Side-chain changes in a nanobody designed against ribosomal protein bL21

The site poses a problem of mixed chemistry: its strands carry isoleucine, leucine and tyrosine side chains among lysines, glutamines and aspartates, so a binder must cover nonpolar surface while accommodating polar groups. The target is large ribosomal subunit protein bL21 from the Microgenomates group, and the binder is a 120-residue nanobody. All structures and outcomes here are computed rather than measured, so every statement about binding is a prediction from a modeled interface.

Target sequence: MKYAIIATSGTQYKIEENQIITVDKLEGEKDSTGKITSILLVVDDDKIEIGNPTVKNATVEYQIINQYQGDKVRVSKFKAKSRYRKTMGFRAQLTDIKIIKINL

Starting nanobody: EVQLAESGGGLVEPGGSLRLSCAASGRISSIWAMGWGRQAPGKQRELVATILDNGRTGYVDSVKGRFTISRDNAKNTVYLQMNSLKPEDTAVYYCNALYFLTRSRMDDSWGQGTQVTVSS

Computed backbone of the complex, before any changes:
């Protein structure tokens, strides 16, 4: 089984070919394709390739499935008139991607 | 949320051996991989060995055949046996853990480091 650890958007993900994962926003329109080169580790049936800091010549191709905002995070806030309460929302910008191919 | 404590560094002559230890605590059930990195003066830290949760190991070419990573699951401890040490192996060695935050999203932890000096 082939899988990889990728670094994108300031975090890391374990991914496999044909998997759909949610990551922090990547640029691009729905159905467009992209390439990730920041591959920290690749595991294949026969070997493990460690990046230094990235695995040389490795790439991950993906297709954008969806661009959306995540669930609203509620923040409660009290004004000087204590009977007033305002709920404020914060939504992460998210991208669903399908992993097309892990190239070594 | 994973804490790492390294030990075993020191001064050794070229050709000598050292064994490093790293004990993990905290969120240990989420650990997917542990390993060792090193940073020589003026250089970037580089990962040199890793051991996965299934026991598979990986090494960078510069240490293959000389370094061996192993794990004692009962103690949540990984070891780096370093043989045939060379002056270019001189560095601060850091333990590393890669652990799941969610099903796919991961984070890493690094220890404080232990000095290895290979010198006559």

Numbering is sequential along each chain and follows no antibody scheme. Mutations are always in the binder, and target residues are marked as such. At the start, W32 in CDR1 lies against target Y3, I5, K14 and L41, while CDR2 and nearby framework residues cover target V43, I48 and I50. In CDR3, the backbones of S104 and M106 hydrogen-bond to those of target K14 and Q12. Each trial modifies the working design, the best one so far, and is compared with it.

Trial 1. R105Q with D108H, both in CDR3, is predicted to bind far worse than the starting design. R105 lies against target T11 and Y13, hydrogen-bonds to T11 and forms a salt bridge with target D24, whereas D108 only grazes target Q12. Glutamine is shorter than arginine and uncharged, which may cost these interactions, but the variant cannot be placed reliably on the target and either mutation could be responsible. Neither is kept.

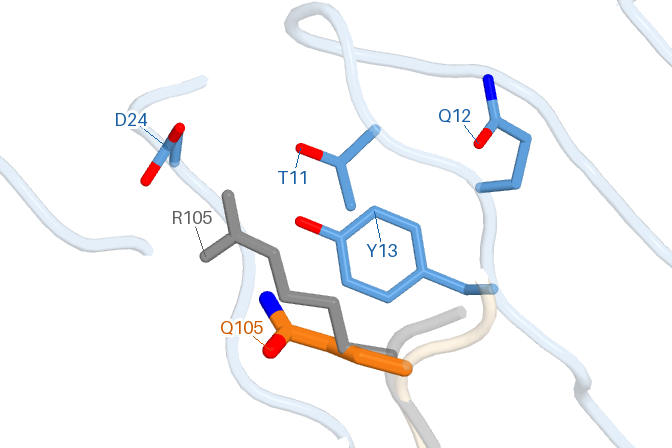
R105Q near target T11, Q12, Y13 and D24, with the old side chain in gray, the new one in orange and target residues in blue. Here and below, any dashes link polar atoms that lie close in one sampled model; only those that persist from model to model count as bonds in the text.

Trial 2. In the F100Y, M106L, D108E variant, the modeled interaction is strengthened. All three mutations lie in CDR3. Y100 still rests against target K14, and its hydroxyl allows a new hydrogen bond to that residue. L106 retains methionine's backbone bond to target Q12 and its packing on Q12 and K14, and also reaches target I5, which binder L98 ceases to cover. E108, a methylene longer than aspartate, now hydrogen-bonds to Q12. Each is a plausible contributor, and all three enter the working design.

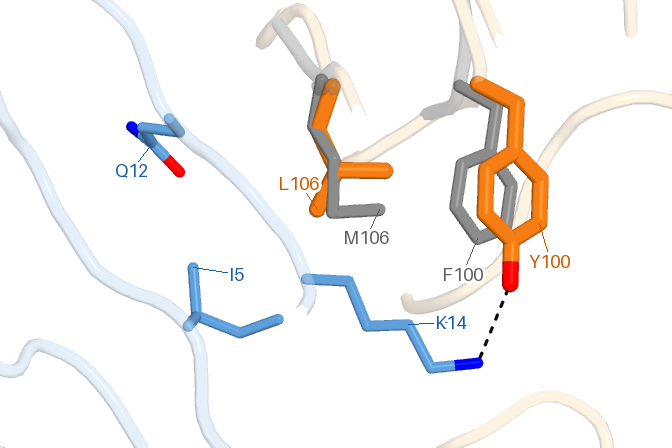
M106L and F100Y beside target I5, Q12 and K14.

Trial 3. W32F, L98I and Y99F, applied together, yield a looser predicted binder. The smaller F32 ring still meets target Y3, I5 and K14 but no longer reaches L41. In CDR3, position 98 stays marginal and position 99 has no persistent contact with either side chain. Elsewhere, binder L52 loses target V43, while R56 gains a bond to the backbone of target D45. Thinner nonpolar coverage may explain the decline, and the mutations are discarded.

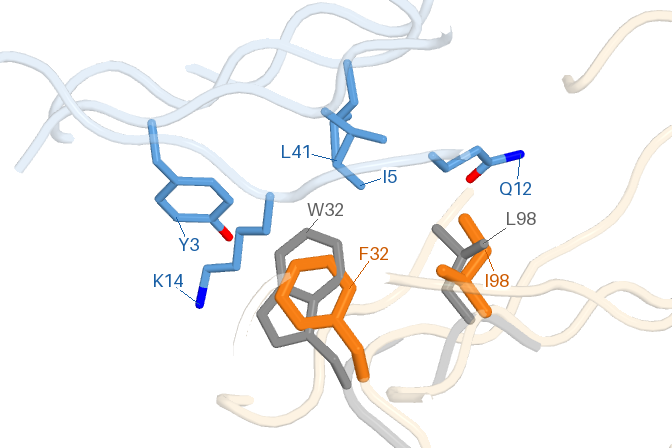
W32F and L98I with target Y3, I5, Q12, K14 and L41.

Trial 4. The binder with L106A and E108N is a much weaker predicted hit than the working design. Alanine lacks the bulk with which L106 covers target I5, Q12 and K14, and asparagine is shorter than the glutamate that bonds to Q12. Both changes could loosen CDR3, although no dependable model of the complex emerges to show it. L106 and E108 stay.

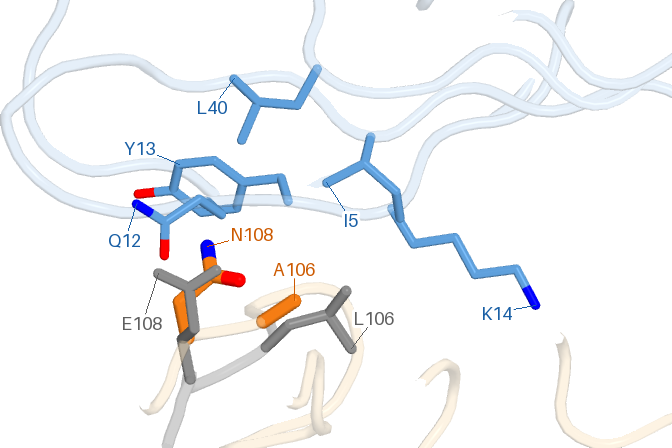
L106A and E108N near target I5, Q12, Y13, K14 and L40.

Trial 5. The G58Y, E108V variant is expected to bind far less strongly. G58 in CDR2 sits just at the edge of target I48 and I50, where a tyrosine ring may not fit. Valine at 108 cannot make glutamate's side-chain hydrogen bond to target Q12. The variant's placement is uncertain, so both explanations are inferences, and it is set aside.

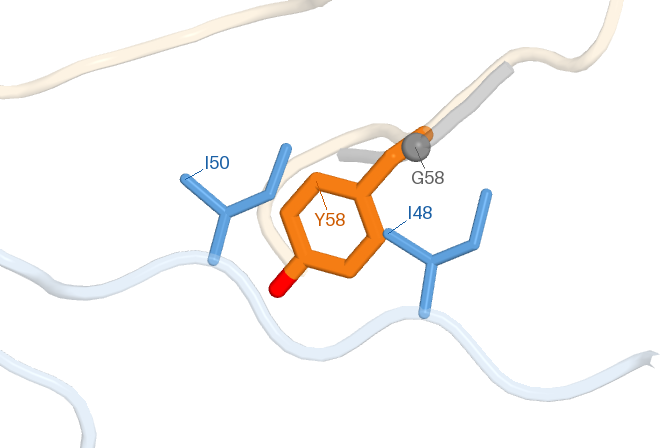
G58Y beside target I48 and I50.

Trial 6. W32Y with Y100E is predicted to lower affinity sharply. The pair replaces the tryptophan covering target Y3, I5, K14 and L41 with a smaller, more polar ring, and removes the tyrosine that lies against and bonds to K14. Glutamate might be expected to pair with that lysine, but no credible binding arrangement is found. Losing both original rings around K14 may be too much. Neither mutation is retained.

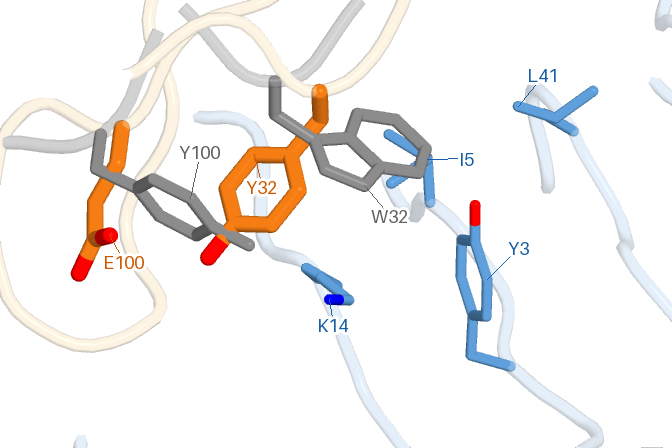
W32Y and Y100E with target Y3, I5, K14 and L41.

Trial 7. Y59H, Y100L and S104A together are predicted to be about equivalent to the working design. Position 59 in CDR2 only brushes target I50 in either form. L100 makes no lasting contact, giving up tyrosine's interactions with target K14. A104 loses the hydrogen bond to target Q19, but keeps the backbone bond to K14 and gains packing on target I21. That gain may offset the losses, or the lost contacts may matter little. The working design is unchanged.

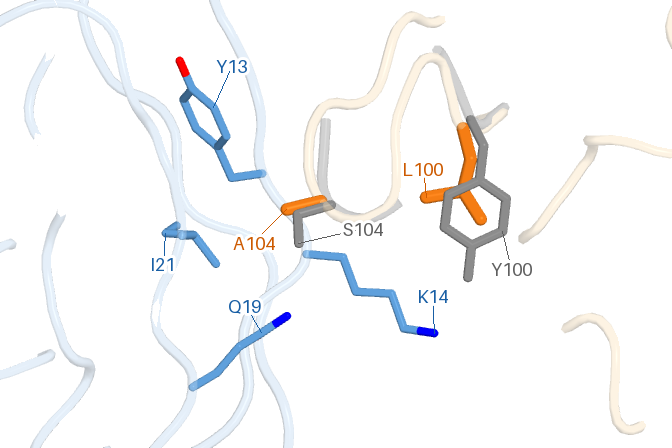
S104A and Y100L near target Y13, K14, Q19 and I21.

Trial 8. In the R56F, Y100F, R105T variant, the modeled interaction is greatly weakened. R56 in CDR2 lies on target I48 and bonds to the backbone of target D44 and K47. Phenylalanine cannot make those bonds, nor can it supply tyrosine's hydroxyl at 100. The short, branched T105 may fail to span target T11 and Y13 as arginine does. With no trustworthy structure for the variant, the cause is unresolved, and all three are dropped.

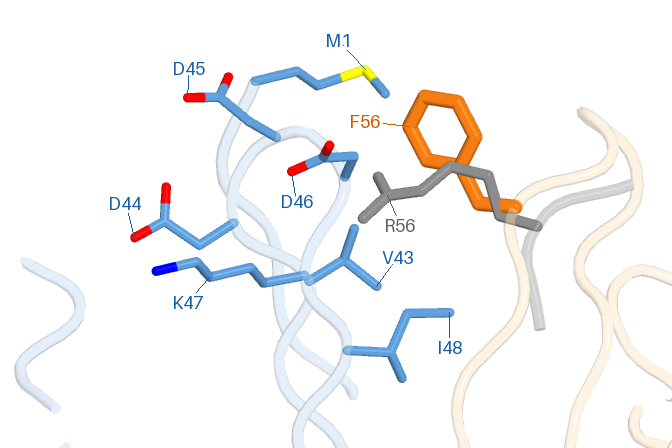
R56F beside target M1 and the stretch from V43 to I48.

Trial 9. S104W, R105H and L106Y, applied to this binder, yield a far looser predicted complex. They put three rings into the CDR3 segment whose backbone pairs with target K14 and Q12, and whose side chains meet target I5, T11, Y13 and Q19. Crowding could disrupt that close pairing, though the modeling settles on no clear orientation. The variant is not carried forward.

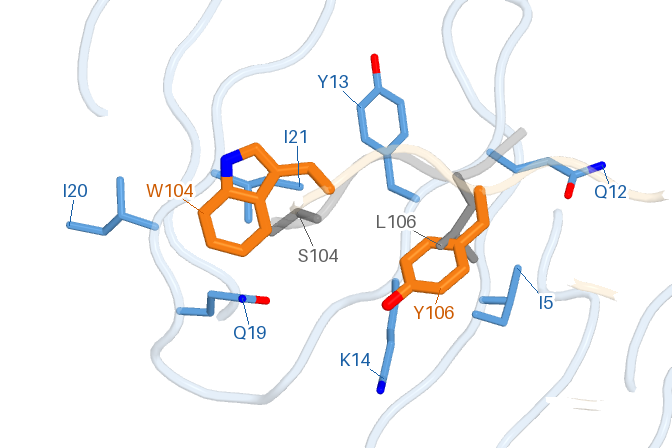
S104W and L106Y with target I5, Q12, Y13, K14, Q19, I20 and I21.

Trial 10. The binder with T50Y and L106D is a much weaker predicted hit. T50 in CDR2 already touches target I50, so tyrosine may be too large there. D106 would place a short, charged side chain where leucine covers target I5, at a likely cost in desolvation that nearby target K14 may not repay. The variant cannot be positioned with confidence, and both mutations are discarded.

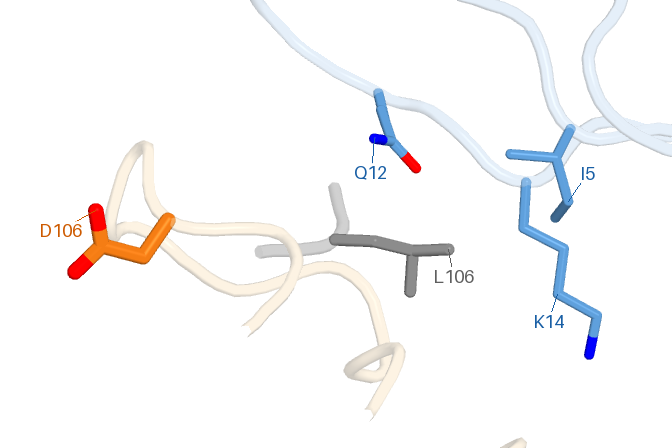
L106D, laid onto the earlier design's pose, near target I5, Q12 and K14.

Trial 11. The Y100K, L106I variant is predicted to bind less strongly. K100 has no stable contact with the target, consistent with repulsion from target K14. I106 preserves the backbone bond to target Q12 and the packing on I5 and Q12, but loses K14. Both mutations thus withdraw contact from the same lysine, which may account for the decline. Y100 and L106 remain.

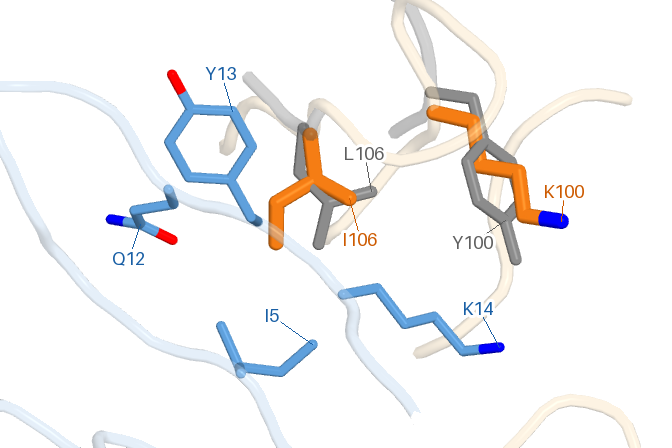
L106I and Y100K with target I5, Q12, Y13 and K14.

Trial 12. R56L with R105K is predicted to enhance affinity. L56 gives up arginine's bonds to the backbone of target D44 and K47, but stays on I48 and adds packing against D46. K105 lies on target T11 and Y13 just as R105 does in the working design, where the initial salt bridge is already absent. Binder W32 loses target L41, and L52 loses target V43. The contacts do not clearly explain the gain, though leucine may be easier to bury than arginine. Both mutations join the working design.

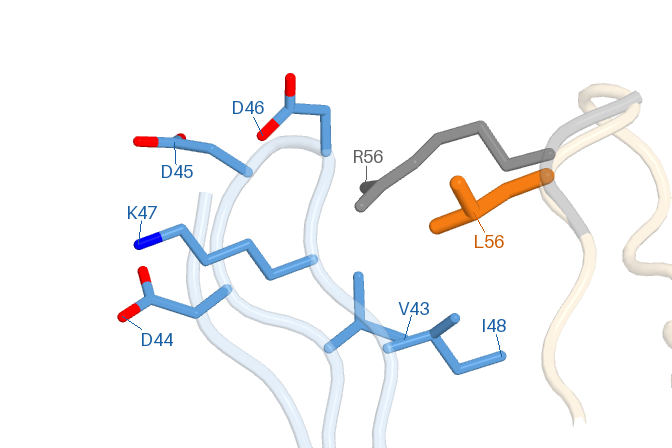
R56L beside target V43, D44, D45, D46, K47 and I48.

Trial 13. L98D, Y100F and S104N together are predicted to be worse than the working design. N104 keeps serine's bonds to target K14 and Q19, adds another to the K14 backbone, and packs on target I21. F100 remains against K14 without its hydrogen bond, and D98, like leucine, hardly meets target Q12. The lost hydroxyl or the new charge at 98 may outweigh what asparagine adds. None is kept.

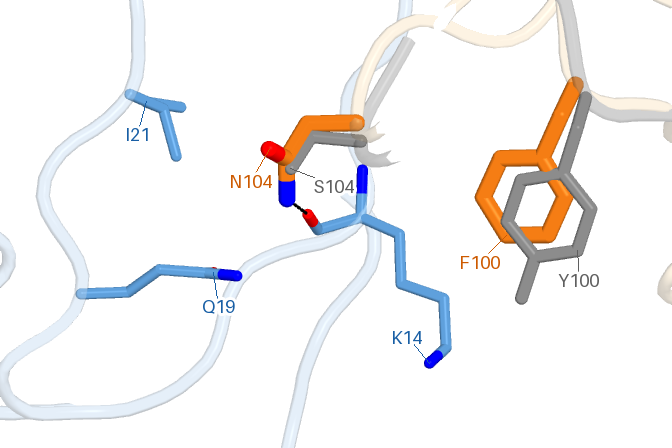
S104N and Y100F near target K14, Q19 and I21.

Trial 14. In the L52H, Y59E, Y100R variant, the modeled interaction is weakened. H52 in CDR2 trades leucine's contact with target I48 for packing on target Y3 and L41 and a hydrogen bond to Y3, while binder L106 picks up target Y13. E59 remains peripheral to target I50. R100 replaces tyrosine's interactions with a positive charge close to target K14, a plausible liability given the lysine in trial 11. The set is not adopted.

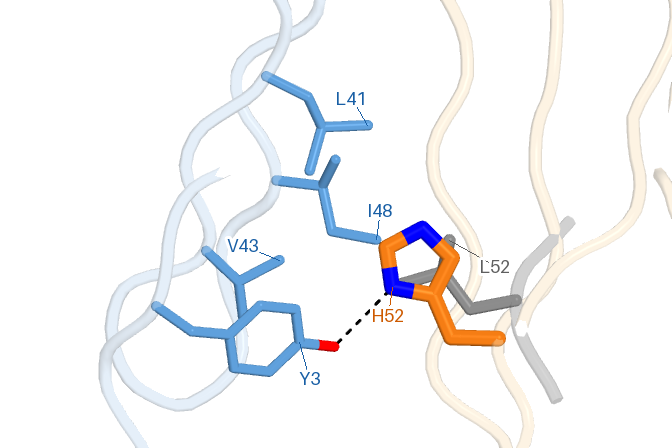
L52H with target Y3, L41, V43 and I48.

Trial 15. T57R and L106I, applied together, yield a looser predicted binder. Position 57 in CDR2 only skims target I48 before and after. I106 holds the backbone bond to target Q12, but its packing shifts off I5 toward Y13 and K14. Both variants containing I106 decline, with different contacts lost, which suggests that branching next to the backbone suits this position less well. The mutation is never tested alone, however, and the working design stands.

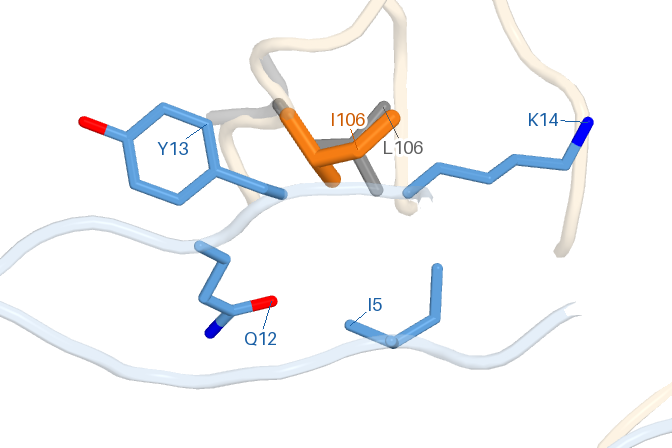
L106I beside target I5, Q12, Y13 and K14.

Trial 16. The binder with W32L and L52H is a stronger predicted hit. L32 retains only target K14, releasing Y3 and I5. H52 hydrogen-bonds to target Y3 and packs on Y3, L41 and I48. Binder N54 also bonds to Y3 and touches target M1, and L106 gains target Y13. The smaller residue at 32 may let CDR2 settle around Y3, and unlike in trial 14, histidine keeps I48 and comes without R100 or E59. Both mutations are carried forward.

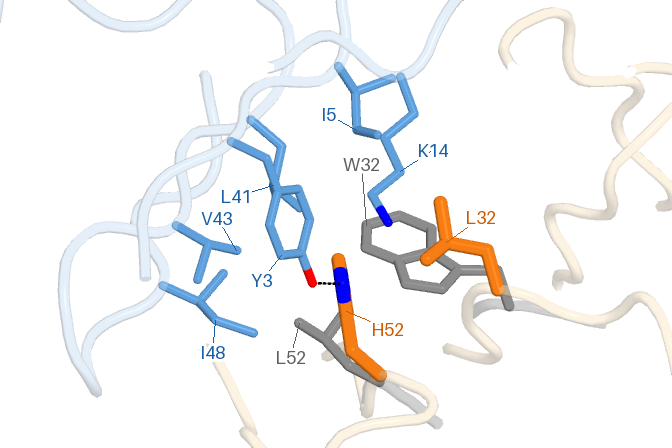
L52H and W32L with target Y3, I5, K14, L41, V43 and I48.

Trial 17. The H52L, L98D variant is expected to bind less strongly. Leucine at 52 packs on target V43 and I48 but abandons Y3 and L41. Binder N54 loses target M1 and Y3, and T50 loses target I48, although L32 gains target I5. D98 stays on the fringe of I5 and Q12. The loss of the network around Y3 is a likely cause, but L98D also appears in the lower-ranked variant of trial 13 and may contribute. Neither mutation is kept.

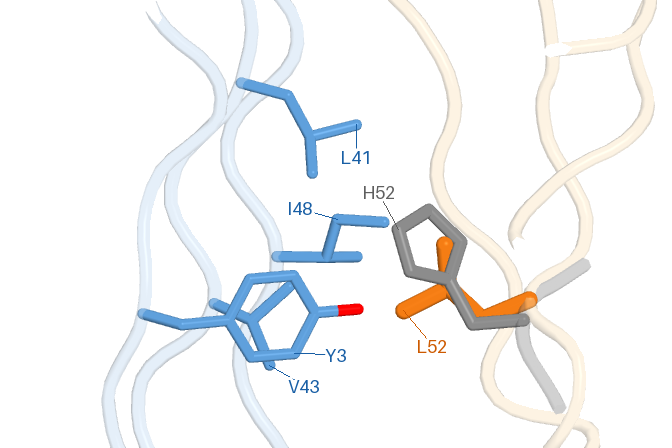
H52L near target Y3, L41, V43 and I48.

The best design overall comes from trial 16 and carries W32L, L52H, R56L, F100Y, R105K, M106L and D108E. Its interface is modeled with confidence, and it is predicted to bind far better than the starting design.

Final nanobody: EVQLAESGGGLVEPGGSLRLSCAASGRISSILAMGWGRQAPGKQRELVATIHDNGLTGYVDSVKGRFTISRDNAKNTVYLQMNSLKPEDTAVYYCNALYYLTRSKLDESWGQGTQVTVSS

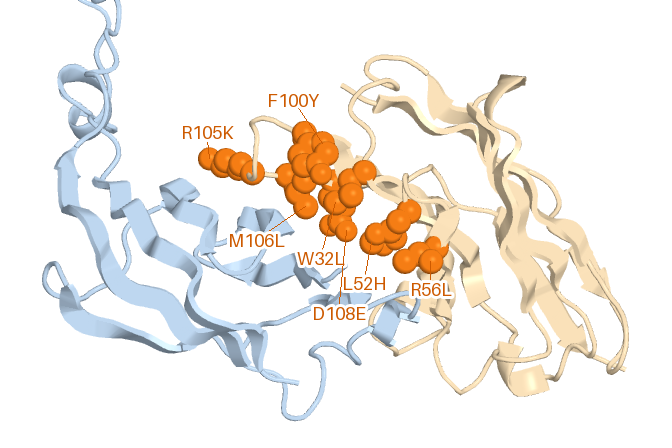
The final complex, with the target in pale blue, the binder in pale orange and side chains that differ from the start as orange spheres.

For this target, the predictions favor a CDR3 whose backbone at 104 and 106 pairs with target K14 and Q12. They favor a compact side chain at 104 near target Q19 and I21, a long basic one at 105 over T11 and Y13, and leucine at 106 against I5. Glutamate at 108 bonds to Q12 and tyrosine at 100 to K14, although the tyrosine is replaceable in one combination. On the other side of the interface, the preferred pairing is leucine at 32 with histidine at 52, which joins N54 in bonding to target Y3. L47, T50, L56 and V60 cover the nonpolar patch at target I48 and I50.

The predictions disfavor charge at 100, especially positive charge beside target K14, and aspartate at 98. They also weigh against large rings at 50, 56, 58 or within 104 to 106, shorter neutral residues at 105 or 108, and replacing leucine at 106. Because every trial changes several residues, these preferences are inferred from combinations.